# Editing a minibinder against a Chloroflexota cupin protein

The target is a (S)-ureidoglycine aminohydrolase cupin domain-containing protein from Chloroflexota.

Target sequence: MNASRQNITSTTVSETNLDPWPIGKENILSGDAEAYGTVLWQSKDKLLCNGVWSCTAGKFNWEYTWNETFYLTQGKMTISVNNAESTEYNAGDLVFIPNGTSTTWTIIEPVRKVFHLESETPLEF

Starting binder: QTFAERKFKNKAEARRAFRGVIQRQERRYRAQGGPLGKYSKEDYERVMRRLRRQYRAKLAALQ

Structure prediction before any mutation:
């Protein structure tokens, strides 16, 4: 049968349709952090993916089981590692978070980001 | 754009978009896993209630 052929995929980040991707209630510390997302592309082995994500104001924990690179296109937030001192990020910032990192996110102004994930095990969406 | 943020030309367009979002939510819920974690029944029901409310508001604003 025909081999799968890779094509260019693209989206306009500010206009990308996003679905609810609720953050588990047990991870919510304050506010109503409503997250939304979509996957633009995923590799055949499902170890790589990228897409767009947004989130309203709130505070939540996230335990990383993959490497994430993200570029913040809108908003203001902070991240602390292991409840240490927080670092502020704004639109225009490129951020890398390695697998195994324990983070707390505070969304100050609603954010939108482009993300790329790299995992040692297949990512099932 | 989230469903709430989208502007629709007419009720038919809004209805198609809503059905798509609902179907994707149901699929994720039934899959019970993945990198986003388990989709609890409580969260799923909350998301569905919000989506239905948003949908009714969109229809009320359209011809």
């Amino acid at each position: 049968m025909n081999a799968s052929r890779q094509n260019i995929t693209s989206t306009t980040v500010s206009e990308t349709n996003l679905d609810p991707w609720p953050i588990g209630k047990e991870n919510i510390l304050s506010g109503d952090a409503e997250a939304y997302g979509t996957v633009l592309w995923q590799s055949k082995d499902k170890l790589l993916c990228n897409g767009v994500w947004s989130c309203t104001a709130g505070k939540f924990n996230w335990e990383y089981t993959w490497n994430e690179t993200f570029y913040l296109t809108q908003g203001k937030m902070t991240i602390s590692v292991n409840n240490a001192e927080s670092t502020e990020y704004n639109a225009g910032d490129l951020v890398f978070i390695p697998n195994g990192t324990s983070t707390t996110w505070t969304i100050i102004e609603p954010v939108r980001k482009v993300f790329h994930l790299e995992s040692e095990t297949p990512l099932e969406f | 754009q989230t469903f709430a943020e989208r502007k629709f030309k007419n009720k038919a367009e809004a209805r198609r978009a809503f059905r798509g979002v609902i179907q994707r939510q149901e699929r994720r819920y039934r899959a019970q896993g993945g990198p986003l974690g388990k989709y609890s029944k409580e969260d799923y029901e909350r998301v569905m209630r919000r989506l239905r409310r948003q949908y009714r508001a969109k229809l009320a604003a359209l011809q």

Every structure here is a computer model, and every effect on binding is predicted from those models rather than measured.

## Round 1: Q1V+R28H

Problem: True or false: Q1V+R28H is predicted to bind less tightly than the starting design.

Solution: False; predicted binding is tighter. At the binder's N-terminus, V1 keeps glutamine's backbone hydrogen bonding to target T16 and L18 and adds packing against E15 and N17. In helix 1, H28 still rests on target W21 but gives up arginine's hydrogen bond to the P20 backbone.

Elsewhere, binder P35 leaves target E124, binder E42 loses its salt bridge to target K25, and binder R46 approaches that like-charged lysine. Better packing may outweigh these costs, though neither edit can take sole credit. Both carry forward as the working design.

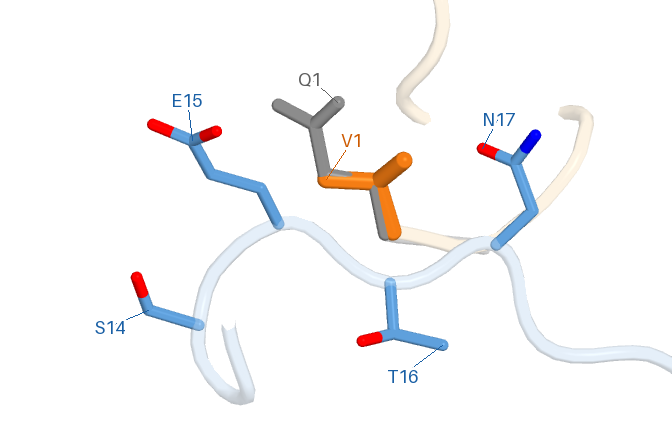
Q1V beside target S14, E15, T16 and N17, with the old side chain gray, the new one orange and target residues blue. Dashes in these pictures mark polar contacts in a single prediction; the description keeps to bonds found in a majority of the models.

## Round 2: R27F+D43W

Problem: True or false: R27F+D43W changes predicted binding very little.

Solution: False; predicted binding deteriorates sharply. In helix 1, F27 only grazes target F125, as arginine did. In helix 2, D43 lies against target G24 and K25 and hydrogen bonds to the K25 backbone, despite negative E26 nearby. Tryptophan loses that bond and packs against P22 and K25 instead. Its bulk may suit this loop poorly, although R27F could also contribute. We keep neither edit.

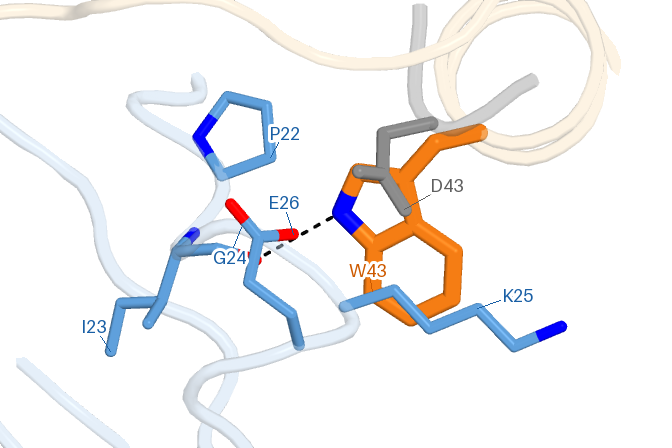
D43W beside target residues P22 through E26.

## Round 3: V1Y+R46V

Problem: Does V1Y+R46V reduce the binder's predicted hold on the target?

Solution: No, the modelled hold is about the same. Y1 preserves the backbone pairing with target T16 and L18 and still touches E15, but no longer N17. In helix 2, V46 removes both the repulsion and the packing between arginine and target K25. Binder R50 also stops packing against target E34. Gains and losses may cancel, and the working design stays.

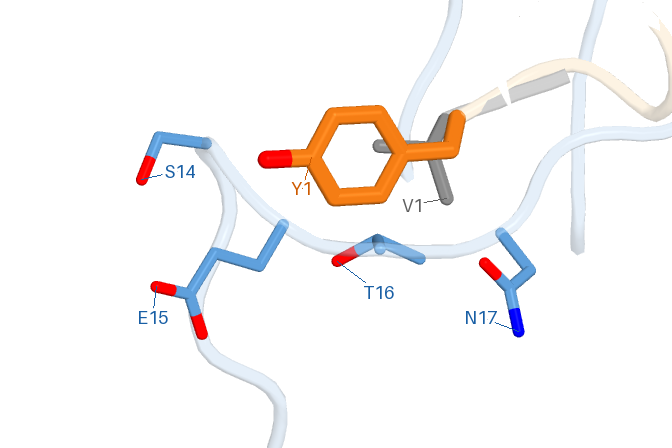
V1Y beside target S14, E15, T16 and N17.

## Round 4: P35Y+G37I

Problem: Is the effect of P35Y+G37I on predicted affinity positive, negative or null?

Solution: Negative, in the model. Both edits sit in the loop between the binder's helices. P35 rests against target W66, L117 and F125, whereas Y35 packs on W21 and hydrogen bonds to the P20 backbone. I37 leans on target W62, which glycine only brushes, and binder L36 gains target L117 and F125.

These new contacts do not explain the decline. Proline and glycine have unusual backbone preferences, so replacing them may strain the loop. The pair is dropped.

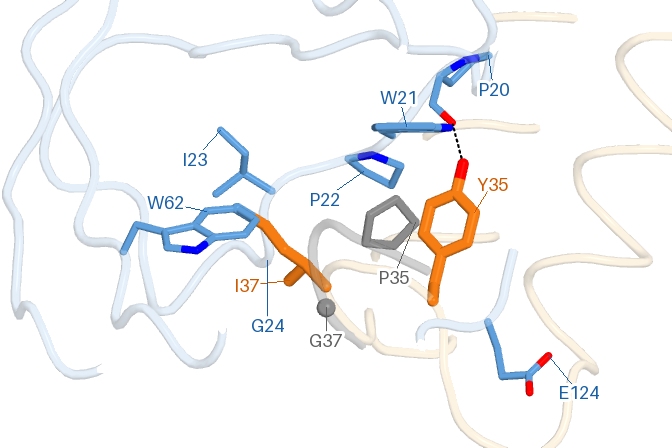
P35Y and G37I near target P20, W21, W62 and E124, with the old binder laid onto the new pose.

## Round 5: D43S+R46I

Problem: True or false: D43S+R46I is expected to bind less tightly than the working design.

Solution: False; predicted binding is roughly equal. Neither new helix 2 residue touches the target steadily. Packing on target G24 and K25 disappears along with the hydrogen bond to K25, but so do the like-charge pairings with E26 and K25. Binder L36 gains target F125, while binder R50 loses packing on target E34.

D43's hydrogen bond thus looks dispensable here, so its loss alone is unlikely to explain round 2. The working design stands.

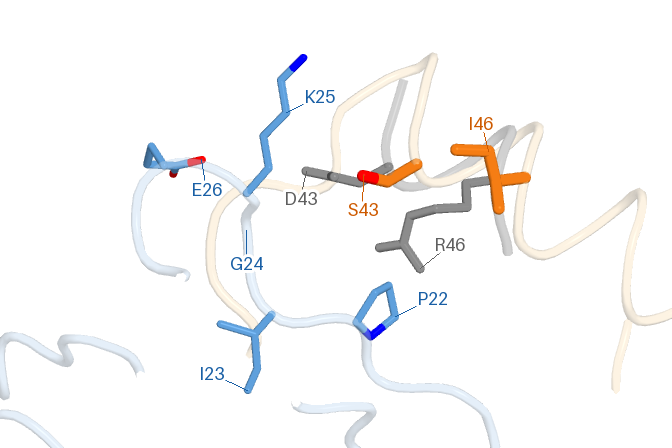
D43S and R46I beside target residues P22 through E26.

## Round 6: R6I+Q25R

Problem: True or false: R6I+Q25R makes little difference to modelled binding.

Solution: False; modelled binding is much weaker. In the N-terminal loop, R6 packs against target N17, which isoleucine hardly reaches. In helix 1, R25 still packs on target P20 and gains packing and a salt bridge with D19, but loses glutamine's hydrogen bond to the P20 backbone. Binder V1 also leaves target E15. The new charge pair apparently cannot make up for the losses, and both edits are discarded.

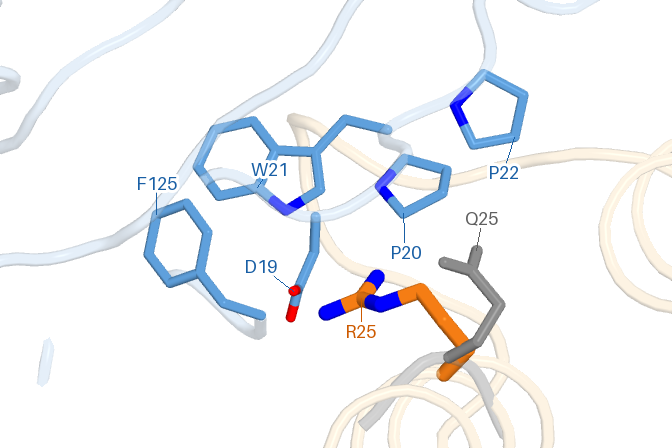
Q25R beside target D19, P20, W21, P22 and F125.

## Round 7: F3L+R46M

Problem: Does F3L+R46M loosen the binder's predicted grip?

Solution: Yes, the predicted grip is reduced. Near the N-terminus, L3 only skims target L18, like phenylalanine before it. M46 gives up arginine's contact with target K25. Binder V21 gains packing on target D19 and P20, while binder L51 loses P20.

Valine and isoleucine at position 46 shed the same K25 contact with no net penalty, so suspicion falls on F3L, perhaps through the binder's own packing. That remains an inference, and neither edit is kept.

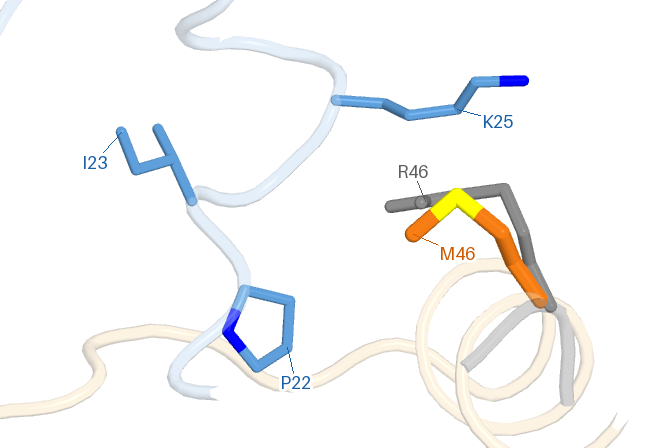
R46M beside target P22, I23 and K25.

## Round 8: R6H+Q25D

Problem: Does R6H+Q25D have a positive, negative or null effect on computed affinity?

Solution: Negative, by the prediction. H6 loses arginine's contact with target N17, and binder V1 lets go of N17 too. D25 hardly reaches target P20 and makes no hydrogen bond to it. Aspartate is shorter than glutamine and, when charged, has no side-chain hydrogen to offer a backbone carbonyl. Either site could account for the decline, so we keep the working design.

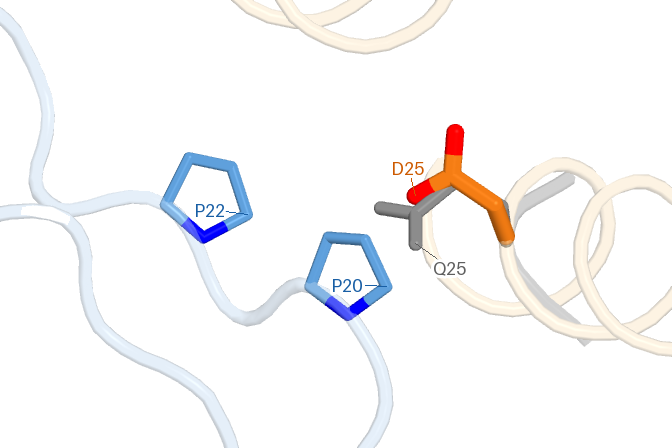
Q25D beside target P20 and P22.

## Round 9: V1T+L51W

Problem: True or false: V1T+L51W has weaker predicted binding than the working design.

Solution: True, predicted binding is far weaker. The model cannot place this variant on the target with confidence, so there are no new contacts to interpret. In the working design, V1 pairs with the target backbone at T16 and L18, and L51 in helix 2 rests on target P20. Tryptophan might crowd that proline, or threonine's hydroxyl might disturb the terminus. Neither edit carries forward.

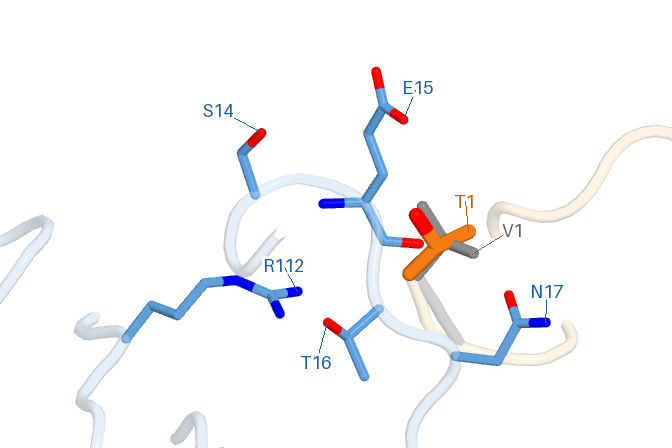
V1T beside target S14, E15, T16, N17 and R112.

## Round 10: Q25I+V47M

Problem: True or false: Q25I+V47M leaves predicted binding nearly unchanged.

Solution: False; predicted binding declines. I25 keeps the packing on target P20, but a hydrocarbon side chain cannot supply glutamine's hydrogen bond. In helix 2, M47 touches target P20 and P22 just as valine does, while binder L51 loses P20. The missing bond is a plausible cause, although the longer methionine may also displace its neighbor. The pair is set aside.

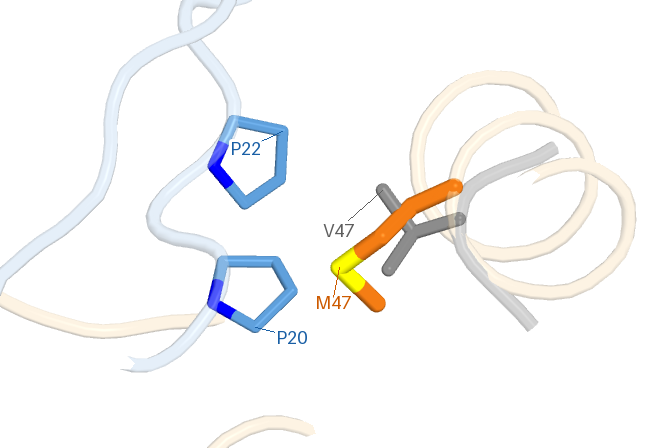
V47M beside target P20 and P22.

## Round 11: L36Y+V47F

Problem: Does L36Y+V47F weaken the binder's modelled hold?

Solution: Yes, the modelled hold is greatly reduced. In the connecting loop, Y36 retains leucine's packing on target W21 and W62 and adds W53. F47 keeps target P22 but loses P20. Compact valine may fit against the prolines better than a rigid ring does, though the tyrosine could also be costly despite its extra contact. The working design is unchanged.

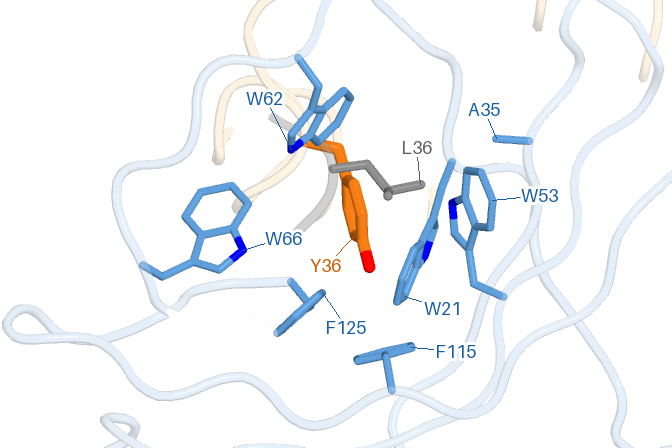
L36Y among target W21, W53, W62, W66 and F125.

## Round 12: V1T+R24H

Problem: Is the predicted effect of V1T+R24H on affinity positive, negative or null?

Solution: Strongly negative, in the model. T1 keeps the backbone pairing with target T16 and L18 but trades packing on E15 and N17 for a hydrogen bond to N17. In helix 1, H24 still touches target D19 and hydrogen bonds to W21, but arginine's salt bridge with D19 is gone. Binder R50 also loses packing on target E34.

Mostly neutral histidine is a poor stand-in for arginine's charge. Still, V1T now appears in two steep declines and may share the blame. We drop both edits.

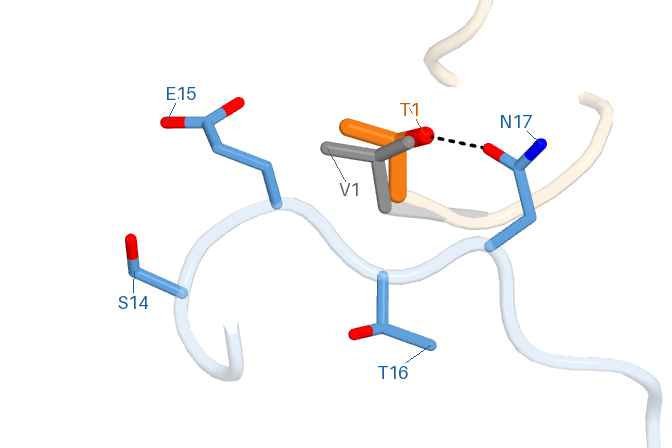
V1T beside target S14, E15, T16 and N17.

## Round 13: Q25E+D43K

Problem: True or false: Q25E+D43K is predicted to bind less tightly than the working design.

Solution: True, the predicted loss is large, and no reliable bound arrangement emerges. Chemistry offers only guesses. Glutamate matches glutamine's size but lacks the amide that can donate a hydrogen bond to target P20. Lysine at binder position 43 might attract target E26, yet could equally repel K25. Neither edit is retained.

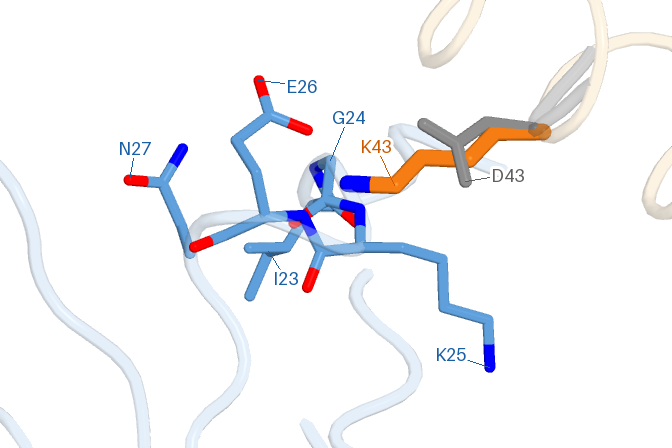
D43K beside target residues I23 through N27, with the variant laid onto the earlier design's pose.

## Round 14: G34E+L36I

Problem: True or false: G34E+L36I changes computed binding very little.

Solution: False; computed binding improves. In the binder's connecting loop, G34 makes a backbone hydrogen bond with target E124, and L36 packs on target W21 and W62. Neither replacement keeps a steady target contact. Binder V1 also loses packing on target E15, and binder R50 on target E34.

The contacts do not explain this gain. The loop may settle into a more favorable shape, but we cannot tell which edit matters. Both join the working design.

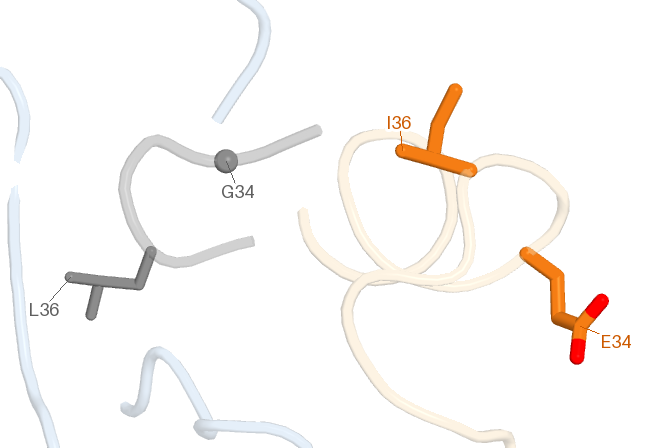
G34E and L36I, with the old binder laid onto the new pose and no target residue close enough to draw.

## Round 15: R50K+Y55L

Problem: Does R50K+Y55L reduce the predicted hold on the target?

Solution: No, the predicted hold is essentially unaffected. Both edits lie in helix 2. K50 keeps arginine's salt bridge to target E34, suggesting that either positive side chain serves. Position 55 has no lasting target contact as tyrosine or leucine. With no clear gain, the working design stays.

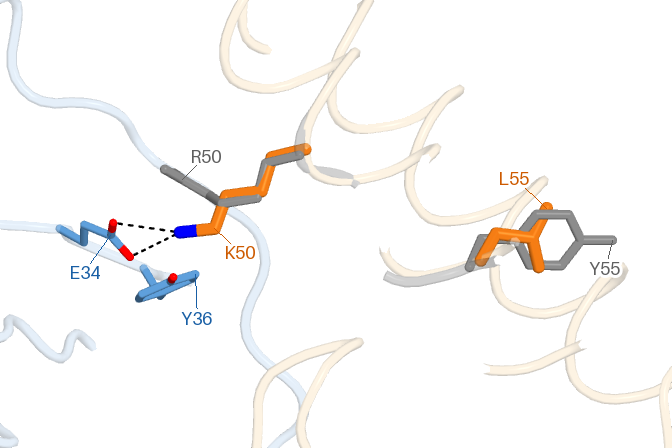
R50K and Y55L, with target E34 and Y36.

## Round 16: H28R+R50K

Problem: Is the effect of H28R+R50K on modelled affinity positive, negative or null?

Solution: Negative, in the prediction. Binder H28 packs against target W21 and F125. Arginine keeps W21 and regains its hydrogen bond to the P20 backbone, but loses F125. Binder A31 also leaves target E124, and binder D43 leaves target G24.

K50 again preserves the bridge to target E34 and looks harmless in round 15, so H28R is the likelier cause. Histidine's ring may suit these aromatic neighbors better. We keep neither edit.

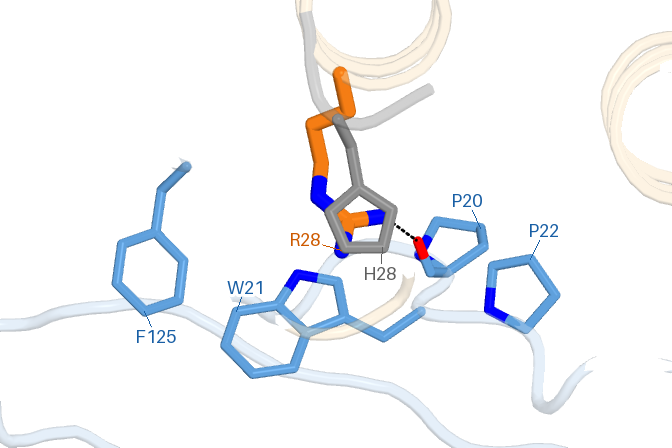
H28R beside target P20, W21, P22 and F125.

## Round 17: V21I+R50K

Problem: True or false: V21I+R50K is expected to bind less tightly than the working design.

Solution: False; expected binding is about equal. In helix 1, I21 only brushes target D19, as valine does, and K50 maintains the salt bridge with target E34. These conservative swaps preserve the local chemistry, and the working design remains as it is.

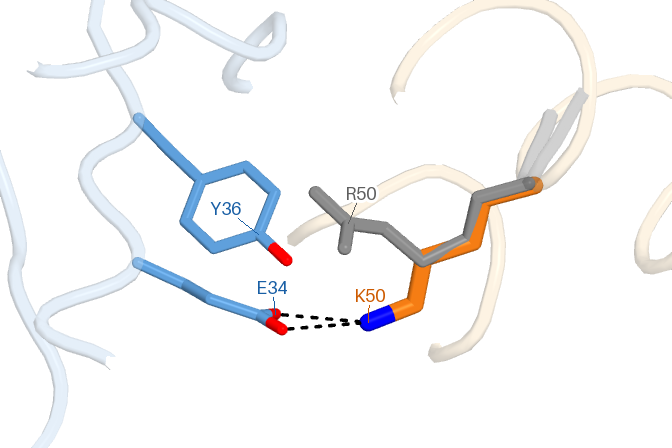
R50K beside target E34 and Y36.

## Round 18: V21I+Q25N

Problem: True or false: V21I+Q25N has little effect on predicted binding.

Solution: False; predicted binding deteriorates. I21 now packs on target P20, but N25 scarcely reaches that proline and loses the hydrogen bond to its backbone. Since V21I is tolerated in round 17, Q25N is the stronger suspect. Asparagine has glutamine's amide on a chain one carbon shorter, which suggests that reach matters too. The pair is dropped.

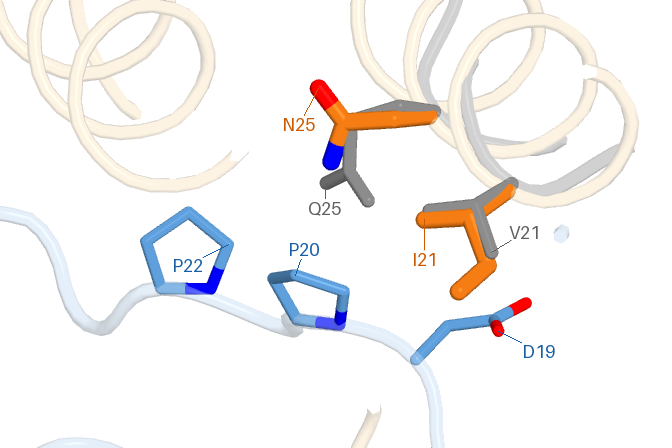
V21I and Q25N beside target D19, P20 and P22.

## What this target wants from a binder

The best design is Q1V+R28H+G34E+L36I, from rounds 1 and 14, with a confidently modelled interface and far better predicted binding than the start.

Final binder: VTFAERKFKNKAEARRAFRGVIQRQERHYRAQGEPIGKYSKEDYERVMRRLRRQYRAKLAALQ

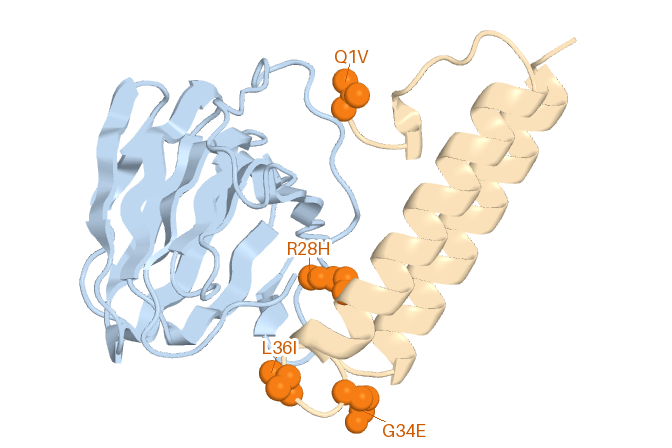
The whole final complex, with the target pale blue, the binder pale orange and side chains that differ from the start as orange spheres.

The predictions favor a binder that follows the target loop from T16 to K25. Binder V1 pairs backbones with T16 and L18 and joins R6 against N17, while binder T2 rests on target Y36. Valine or tyrosine appears acceptable at position 1, whereas both threonine variants fare badly.

In helix 1, they favor positive R24 opposite target D19 and glutamine's long, neutral amide at position 25. Every replacement of Q25 loses ground, though always alongside another edit. H28 supplies a ring against target W21 and F125, with binder A31 packing on E124 and F125 and binder Q32 hydrogen bonding to the E124 backbone.

Around target P20 and P22, the models favor keeping binder Y39 and the modest hydrophobic side chains of V47 and L51. Position 50 takes arginine or lysine opposite target E34, and the contacts of binder D43 and R46 appear negotiable.

The predictions argue against bulky aromatics at binder positions 43, 47 and 51, and against chasing contacts with the connecting loop. There, the pairs that add packing lower predicted binding, while G34E+L36I gives up contacts and raises it.